Shaping an antibody Fv against a monooxygenase surface

The site on this monooxygenase from Alcaligenaceae posed a problem of mixed chemistry. Its helices and neighbouring loops placed nonpolar and aromatic side chains beside acids, amides and arginines. An antibody had to cover the nonpolar groups while finding partners for any polar groups it shielded from water.

The target sequence was: MHLTITKFQVSPHLTEADVVSMFEQSTERYAQIPGLLAKHYFVGPGRQAGGVYLWENEAQAKAVLGAEFAEAIRQRFGSAPTVESMYCPLSLDNARRSVRIA

The starting Fv was: VH: QVQLVESGGGLVKPGGSLRLSCAASGFTFSNYSMNWVRQAPGKGLEWVGRIRTEVLRYTTDHAAPVKGRFAISRDDSENTLYLQMNSLKTEDTAVYYCTTQGYDKVGGFSAGLDVWGQGTMVTVSS VL: DIQMTQSPSSLSASVGDRVTITCRAGQSKRIDVNWYQQKPGKAPKLLIYATDKLQSGVPSRFSGSGSGTDFTLTISSLQREDFATYYCQQDIFGASFGGGTKVEIK

Modelled complex:
């Protein structure tokens, strides 16, 4: 498994409600992406926002979170995202009572 | 073939009600948000509303002139979109189109109204 | 709702002319603009999405540009089949259309 974290700064022209609306808008597309196991959208302090993604493998993450993704985020929210990538050997989901092992 | 076909238009008196249908085929209807757009005779395009997919619990948005009077629903098992129009006014006279919401492939943001039906005419007249 | 103000409302041009249509957003909320062509008696057809991306099957003489509040559709060399009404639209925050631009033969 592969974990990615994206972070970006939100343009002052956008409210938190606007950001949440854009996140909701994207969920219909991301729900259809093969190999995306889970995604958590977040809004943080200092106008920070982003996503935490759990993937089956790194190749699927790279296919989605490349230069076109970065430009889409910059255009929509006002800044390019940072993208951190990590090997994910283990994933626990208590709500579904499941463990995934790499 | 990807196709949308509207039906249910007709003549109705002010204060009346009408239900439009939009039959979808050739694509996975349940994966897409759907829109209604109208066009009064000789006028421009006006967005009426949107219904999201099951993932977003079928939430709806409406343009201000129709809020509280129009309701959008869908039946994913029948591949059908609906527009319930109540308390109709003469200014609701228009051709009504159903259309699919397009998305960019990477960000997932809205990227145009992609597939359009040919429309159904609604006339609200005394 | 973000108001979209389209200009001109109509124009006359000859085959081969460069045609430019503009669209202005009433708020600076970081939108993209889509462009549609509609011929009499027909449903609208998507030409340009996400400001500058050409829809499949649309001739390369059509192009879009813009950012912030100001957006442009350009037809580099007008053809006979390009007589139509053109609409701009944003679909990032709800959806709203411009008033349309009717392109007529001179």
């Amino acid at each position: 498994m592969h974990l990615t974290i994206t972070k970006f700064q939100v343009s002052p022209h956008l409210t938190e409600a606007d950001v949440v609306s854009m996140f909701e808008q994207s969920t219909e597309r991301y729900a259809q992406i093969p190999g995306l196991l889970a995604k958590h959208y977040f809004v943080g302090p200092g106008r920070q926002a982003g996503g935490v993604y759990l993937w089956e493998n790194e190749a699927q993450a790279k296919a989605v979170l490349g230069a076109e993704f970065a430009e889409a985020i910059r255009q929509r929210f006002g800044s390019a995202p940072t993208v951190e990538s990590m090997y994910c050997p283990l994933s626990l989901d208590n709500a579904r009572r499941s463990v995934r092992i790499a | 073939q990807v196709q949308l076909v509207e039906s249910g238009g007709g003549l109705v008196k002010p204060g009346g009600s009408l239900r439009l249908s939009c039959a979808a085929s050739g694509f996975t209807f349940s994966n897409y948000s759907m829109n209604w757009v109208r066009q009064a005779p000789g006028k421009g395009l006006e967005w009426v509303g949107r219904i999201r997919t099951e993932v977003l619990r079928y939430t709806t948005d409406h343009a201000a002139p129709v809020k509280g009077r129009f309701a959008i629903s869908r039946d994913d098992s029948e591949n059908t979109l609906y527009l319930q129009m109540n308390s109709l006014k003469t200014e609701d006279t228009a051709v009504y189109y159903c259309t699919t919401q397009g998305y960019d492939k990477v960000g997932g943001f809205s990227a145009g109204l992609d597939v359009w039906g040919q429309g159904t005419m609604v006339t609200v007249s005394s | 709702d973000i108001q979209m103000t389209q200009s001109p409302s109509s124009l006359s041009a000859s085959v081969g002319d460069r045609v430019t249509i503009t669209c202005r957003a009433g708020q600076s909320k970081r939108i993209d603009v889509n462009w549609y062509q509609q011929k009499p008696g027909k449903a609208p057809k998507l030409l340009i999405y996400a400001t500058d991306k050409l829809q499949s099957g649309v001739p390369s003489r059509f192009s879009g540009s813009g950012s912030g509040t100001d957006f442009t559709l350009t037809i580099s060399s007008l053809q006979r089949e390009d007589f139509a009404t053109y609409y701009c639209q944003q679909d990032i925050f709800g959806a709203s259309f411009g008033g349309g631009t009717k392109v007529e033969i001179k």

Residues are numbered sequentially along each chain, rather than by an antibody convention. All structures and outcomes here were computed, and no affinity was measured. Each trial was compared with the parent sequence, meaning the best design up to that point.

At the start, heavy F109 in CDR-H3 lay against target M22, I73, R76 and F77. Heavy S33, T53 and Y103 hydrogen-bonded to target E28. Light K29 and D32 formed salt bridges with target D18 and R76, respectively.

Trial 1 made heavy V55A in CDR-H2, and the variant was predicted to bind more weakly. Valine had grazed target T27 and A31, whereas alanine reached only A31. Heavy N31 also lost a hydrogen bond to target Q32. The valine may have helped seat this edge of the interface, and it was retained.

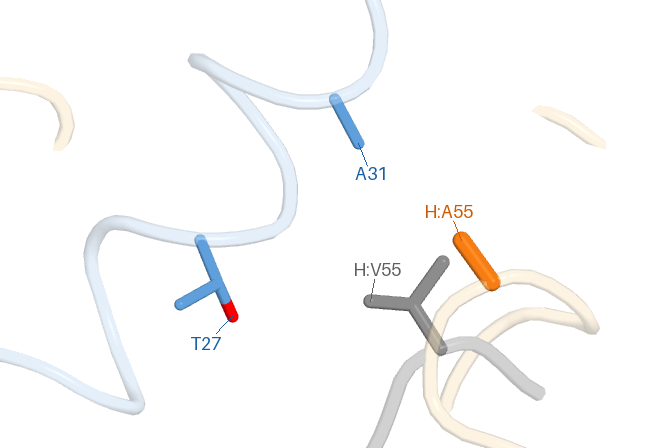
Heavy V55A is shown near target T27 and A31, with the old side chain gray, the new one orange and target residues blue. The close-ups each come from a single predicted structure, whose polar contacts are dashed; the text counts only contacts that most of the models share.

In trial 2, heavy F109S in CDR-H3 had a large negative predicted effect. The phenyl ring had rested among target M22, I73, R76 and F77, and with serine no reliable complex could be modelled. A small hydroxyl side chain presumably could not cover this largely nonpolar patch. Phenylalanine stayed.

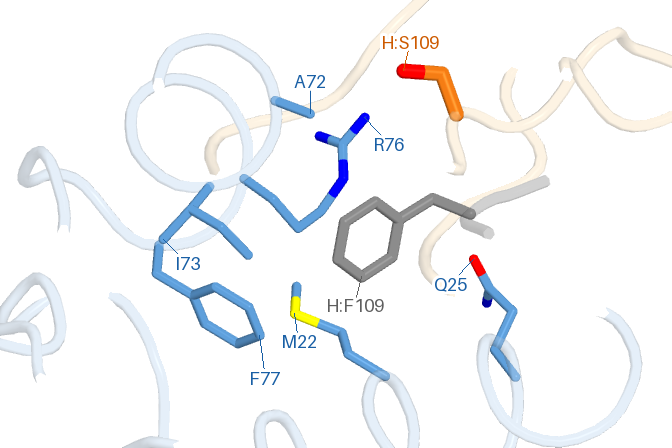
Heavy F109S, laid onto the parent's pose, is shown with target M22, I73, R76 and F77.

Heavy G107Y, also in CDR-H3, left predicted binding about the same in trial 3. Glycine had only skimmed the surface, while tyrosine settled against target S26, Y30, F69, I73 and F77. However, heavy V106 lost its backbone hydrogen bond to target Y30, and heavy F109 lost contact with I73. The gains and losses may have cancelled, and the parent sequence stood.

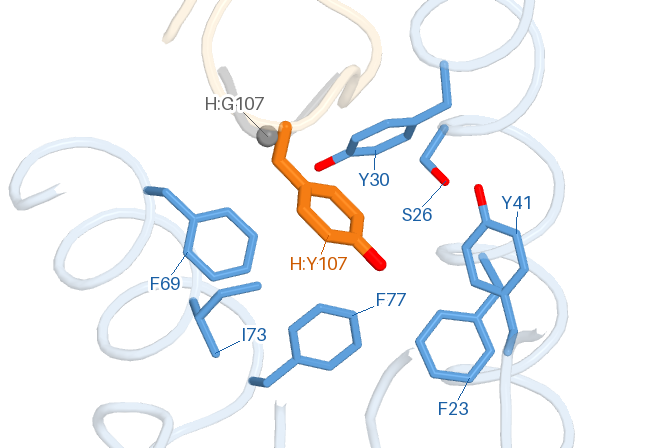
Heavy G107Y is shown among target S26, Y30, F69, I73 and F77.

Trial 4 introduced light I31V in CDR-L1, which was predicted to bind far worse. Isoleucine had made only marginal contact with target R76, yet the valine variant yielded no dependable pose. So slight a contact did not explain the loss; the isoleucine, which was kept, may have supported the loop's shape.

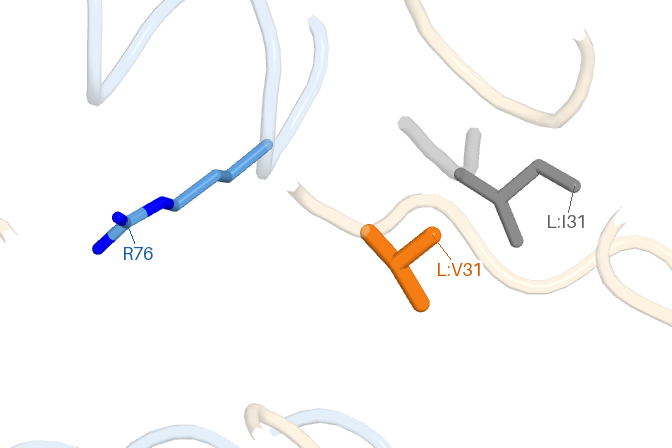
Light I31V is shown beside target R76.

With heavy T53S in CDR-H2, trial 5 was predicted to bind more tightly. Serine preserved threonine's backbone and side-chain hydrogen bonds to target E28. Heavy S33 gained a backbone hydrogen bond to the same glutamate, although heavy N31 lost its bonds to target Q32. Removing the methyl group may have let the loops fit more closely around the carboxylate. This variant became the parent sequence.

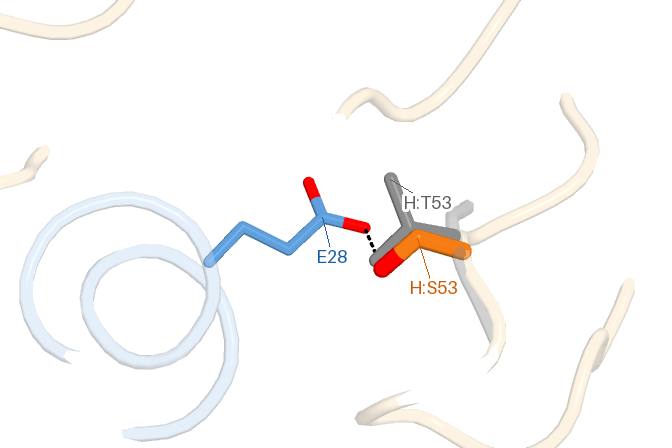
Heavy T53S is shown beside target E28.

Trial 6 tested heavy D104N in CDR-H3, and the predicted effect was strongly negative. Both residues only brushed target R29 and A72, so the contacts offered no explanation. The negative charge may have mattered near the target's arginines or within the loop itself. Aspartate remained.

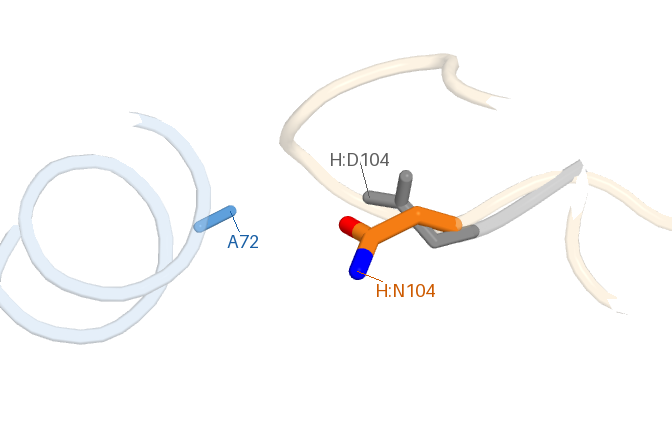
Heavy D104N is shown near target A72.

In trial 7, heavy V106G in CDR-H3 made little difference to predicted binding. Glycine gave up valine's contacts with target E68 and F69 but kept the backbone hydrogen bond to Y30, while heavy F109 gained contact with target A72. The valine side chain thus appeared dispensable, but the mutation was not adopted.

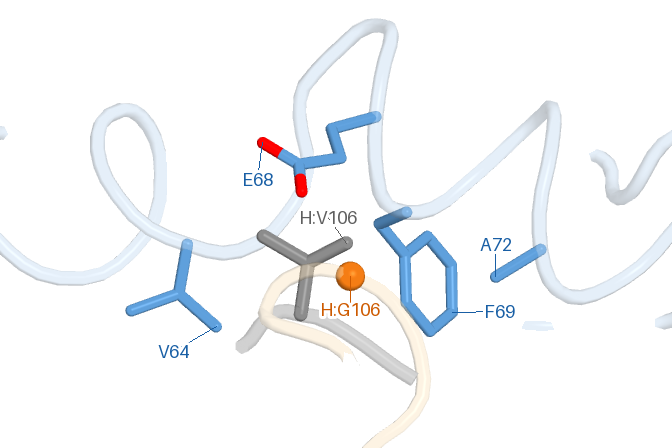
Heavy V106G is shown with target V64, E68, F69 and A72.

Light R30G in CDR-L1, the mutation of trial 8, was predicted to bind worse. Arginine had hydrogen-bonded to the backbone of target R74 and Q75, and through its own backbone to R76. Glycine merely approached Q75 and R76. Carbonyls at the end of a helix are good partners for a guanidinium group, which probably explained the cost. Arginine was kept.

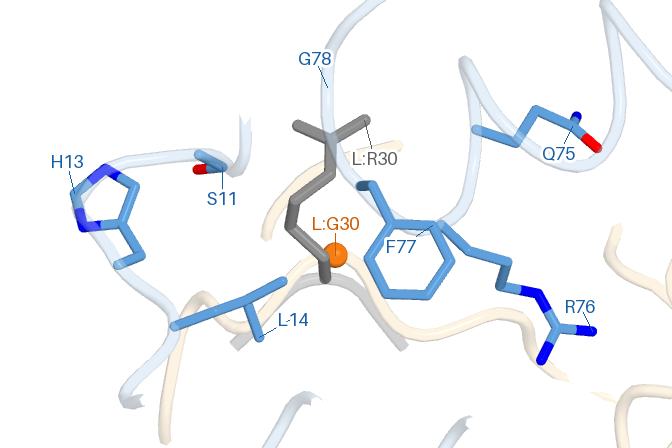
Light R30G is shown with target H13, L14, Q75, R76 and F77.

Trial 9 made heavy S110T in CDR-H3, with an essentially neutral predicted effect. Serine's hydrogen bonds to target Q25 gave way to a backbone bond from threonine to target R76. Light A50 gained a bond to target Q75, while light R30 lost one to R76. This looked like an even exchange, and the parent sequence was unchanged.

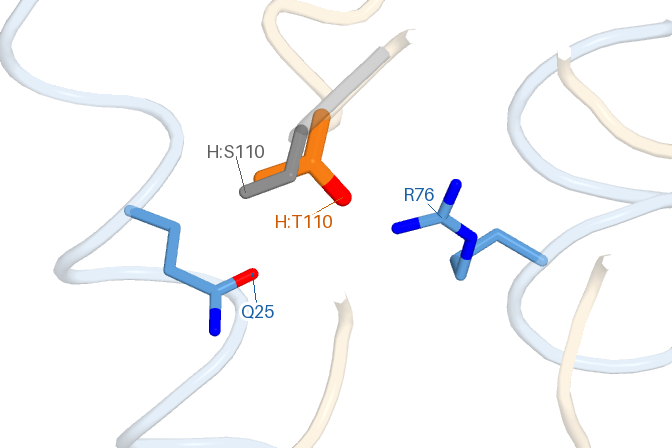
Heavy S110T is shown with target Q25 and R76.

For heavy V106L in trial 10, the predicted effect was negative. Leucine kept valine's contacts with target E68 and F69 and its backbone bond to Y30, so no lost interaction accounted for the result. Since glycine had been tolerated, this CDR-H3 position may simply have had little room for a longer side chain. Leucine was not carried forward.

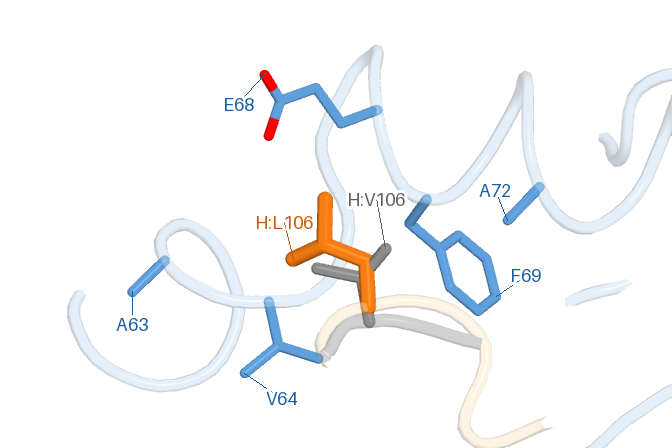
Heavy V106L is shown with target V64, E68, F69 and A72.

Trial 11 placed light D91E in CDR-L3, and the variant was predicted to bind much more weakly. Either acid touched target Q25 only lightly, but the surroundings changed. Heavy F109 lost contact with target M22, heavy S110 lost its backbone bond to Q25, and light R30 lost its bond to R74. The extra methylene may have displaced neighbouring loops, and aspartate stayed.

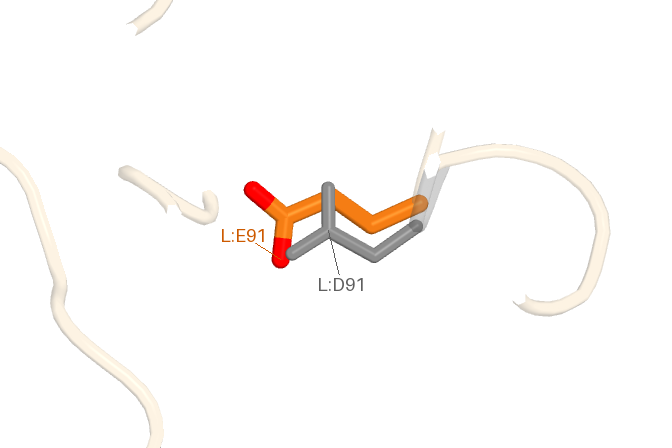
Light D91E is shown with no target residue close enough to be drawn.

In trial 12, light S28D in CDR-L1 was predicted to bind better. Serine had scarcely reached target H13, whereas aspartate lay against it and formed a hydrogen bond. A carboxylate is a good acceptor for an imidazole NH, which plausibly contributed. Heavy V55 also gained contacts with target E28 and A31, and heavy N31 regained a bond to Q32. The mutation entered the parent sequence.

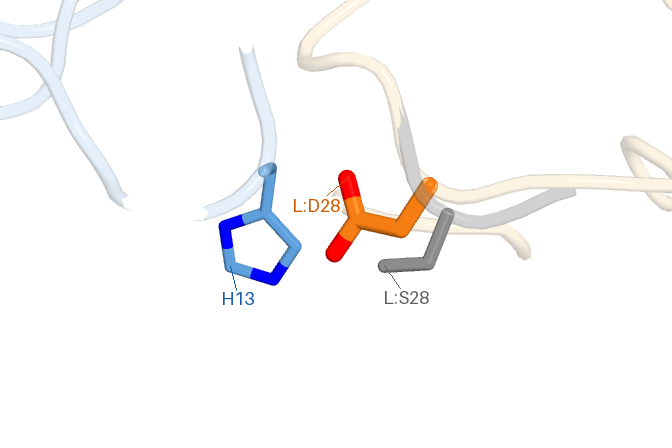
Light S28D is shown beside target H13.

Light D32Q in CDR-L1 left predicted binding roughly unchanged in trial 13. The salt bridge to target R76 became a simple packing contact, and light R30 lost its bonds to that residue. Meanwhile heavy D104 formed its own salt bridge with R76, perhaps compensating. The parent sequence stayed as it was.

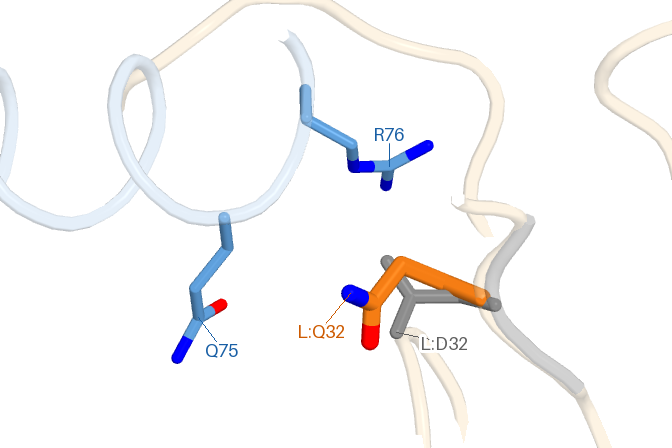
Light D32Q is shown with target Q75 and R76.

Trial 14 made light R30Y, and its predicted effect was large and negative. In this parent, arginine lay along target L14, R76 and F77 and bonded to the backbone of R74, Q75 and R76. Tyrosine contacted target S11, H13, R76 and G78 but kept only the bond from its own backbone to R76. Light D28 and K29 also lost their hydrogen bonds to H13. Like glycine, the ring apparently could not replace arginine's hydrogen-bond donors, and it seemed to disturb its neighbours too. It was discarded.

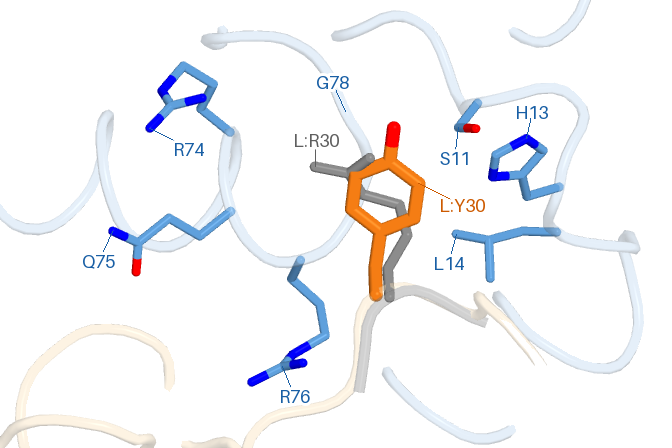
Light R30Y is shown with target S11, H13, R74, Q75, R76 and G78.

Heavy S53G, in trial 15, was predicted to bind about as well as its parent. Glycine kept the backbone bond to target E28 but lost the side-chain bond and packing. Together with the earlier threonine result, this suggested that small size mattered more here than the hydroxyl. Serine remained.

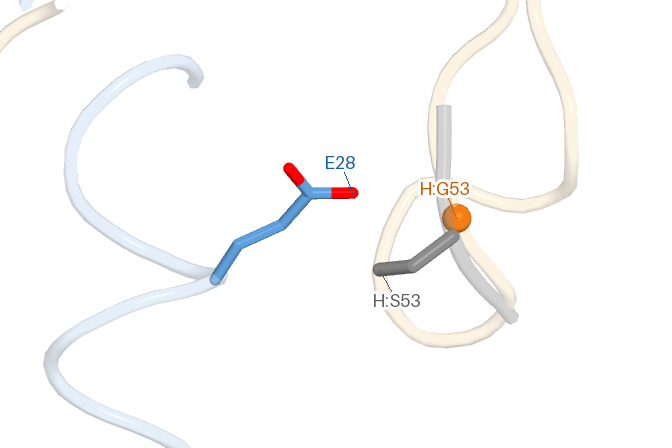
Heavy S53G is shown beside target E28.

In trial 16, heavy V55K was predicted to bind more weakly. Valine now rested against target E28 and A31. Lysine kept the A31 contact and bonded to its backbone, but left E28 without forming a salt bridge. As with alanine, heavy N31 lost a hydrogen bond to target Q32. Both results suggested that a compact, branched side chain suited this edge, and valine was kept.

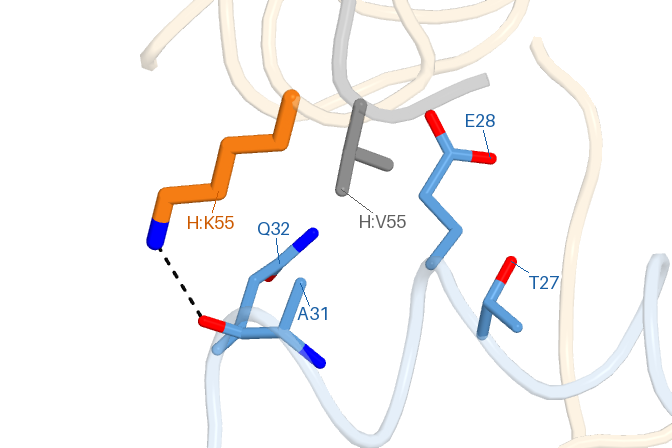
Heavy V55K is shown with target T27, E28, A31 and Q32.

Trial 17 introduced heavy G108T in CDR-H3, and the predicted effect was negative. Glycine had lightly touched target Q25, S26 and R29, and threonine did no more with S26 and Y30. Heavy F109 lost contact with target M22, and heavy S110 lost its backbone bond to Q25. A branched residue may have distorted this turn, so glycine stayed.

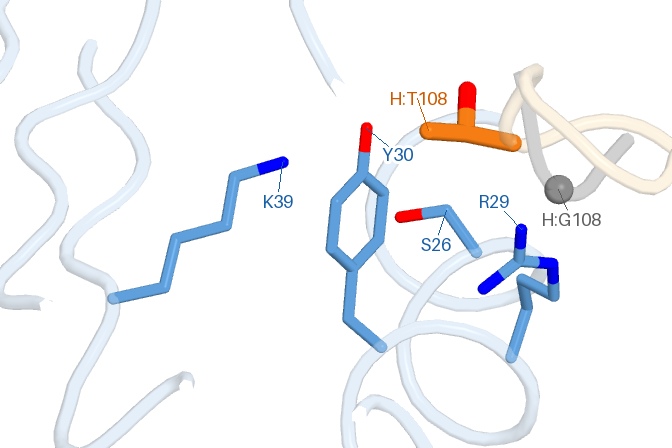
Heavy G108T is shown with target S26, R29, Y30 and K39.

Trial 18 combined heavy S33V in CDR-H1, heavy A111V and G112W in CDR-H3, and light D32Q, and the variant was predicted to bind more tightly. Heavy V33 traded serine's hydrogen bonds to target E28 for packing, while heavy Q101 gained a bond to that glutamate. Heavy V111 reached target Q25, where alanine had made no steady contact. Heavy W112, like the glycine before it, had no lasting contact with the target. Light Q32 gave up the salt bridge and only grazed target R76. Elsewhere, heavy G107 gained a backbone bond to target Y30, and heavy N31 left Q32. No single mutation could be credited, and D32Q alone had been neutral. All four were carried forward.

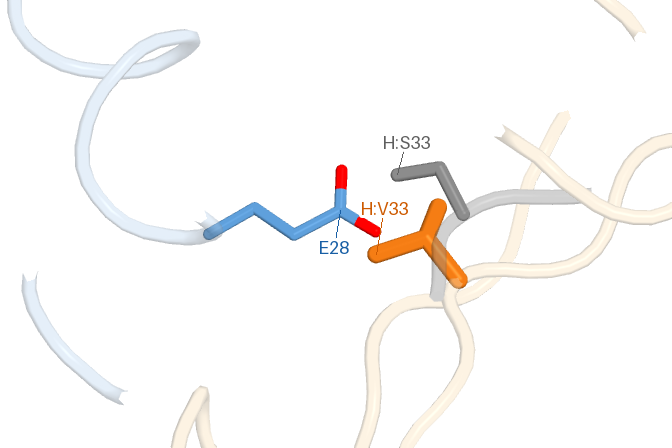
Heavy S33V is shown beside target E28.

This was the best design overall, with a confidently modelled interface, and it was predicted to bind far better than the start. It carried heavy S33V, T53S, A111V and G112W, and light S28D and D32Q.

Its sequence was: VH: QVQLVESGGGLVKPGGSLRLSCAASGFTFSNYVMNWVRQAPGKGLEWVGRIRSEVLRYTTDHAAPVKGRFAISRDDSENTLYLQMNSLKTEDTAVYYCTTQGYDKVGGFSVWLDVWGQGTMVTVSS VL: DIQMTQSPSSLSASVGDRVTITCRAGQDKRIQVNWYQQKPGKAPKLLIYATDKLQSGVPSRFSGSGSGTDFTLTISSLQREDFATYYCQQDIFGASFGGGTKVEIK

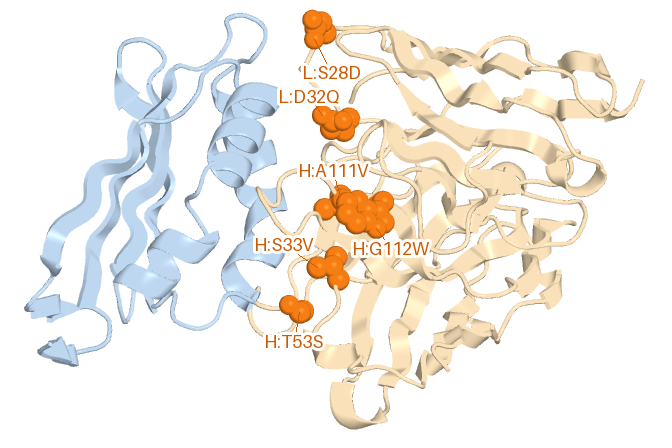
The whole final complex is shown with the target pale blue, the binder pale orange and the side chains that differ from the start as orange spheres.

For this target, the predictions favored an aromatic ring at heavy 109 over target M22, I73 and F77, and arginine at light 30 for the backbone of target R74 to R76. They favored aspartate at light 28 beside target H13, a small residue at heavy 53 near target E28, and valine at heavy 55. Polar partners for target E28 and R76 could change, with heavy Q101 and light D91 taking those roles in the final model.

The predictions disfavored added bulk at heavy 106 and 108, while extra contact at heavy 107 brought no gain. They also warned against even conservative changes at light I31, light D91 and heavy D104, all of which had seemed to make little contact with the target when they were tested.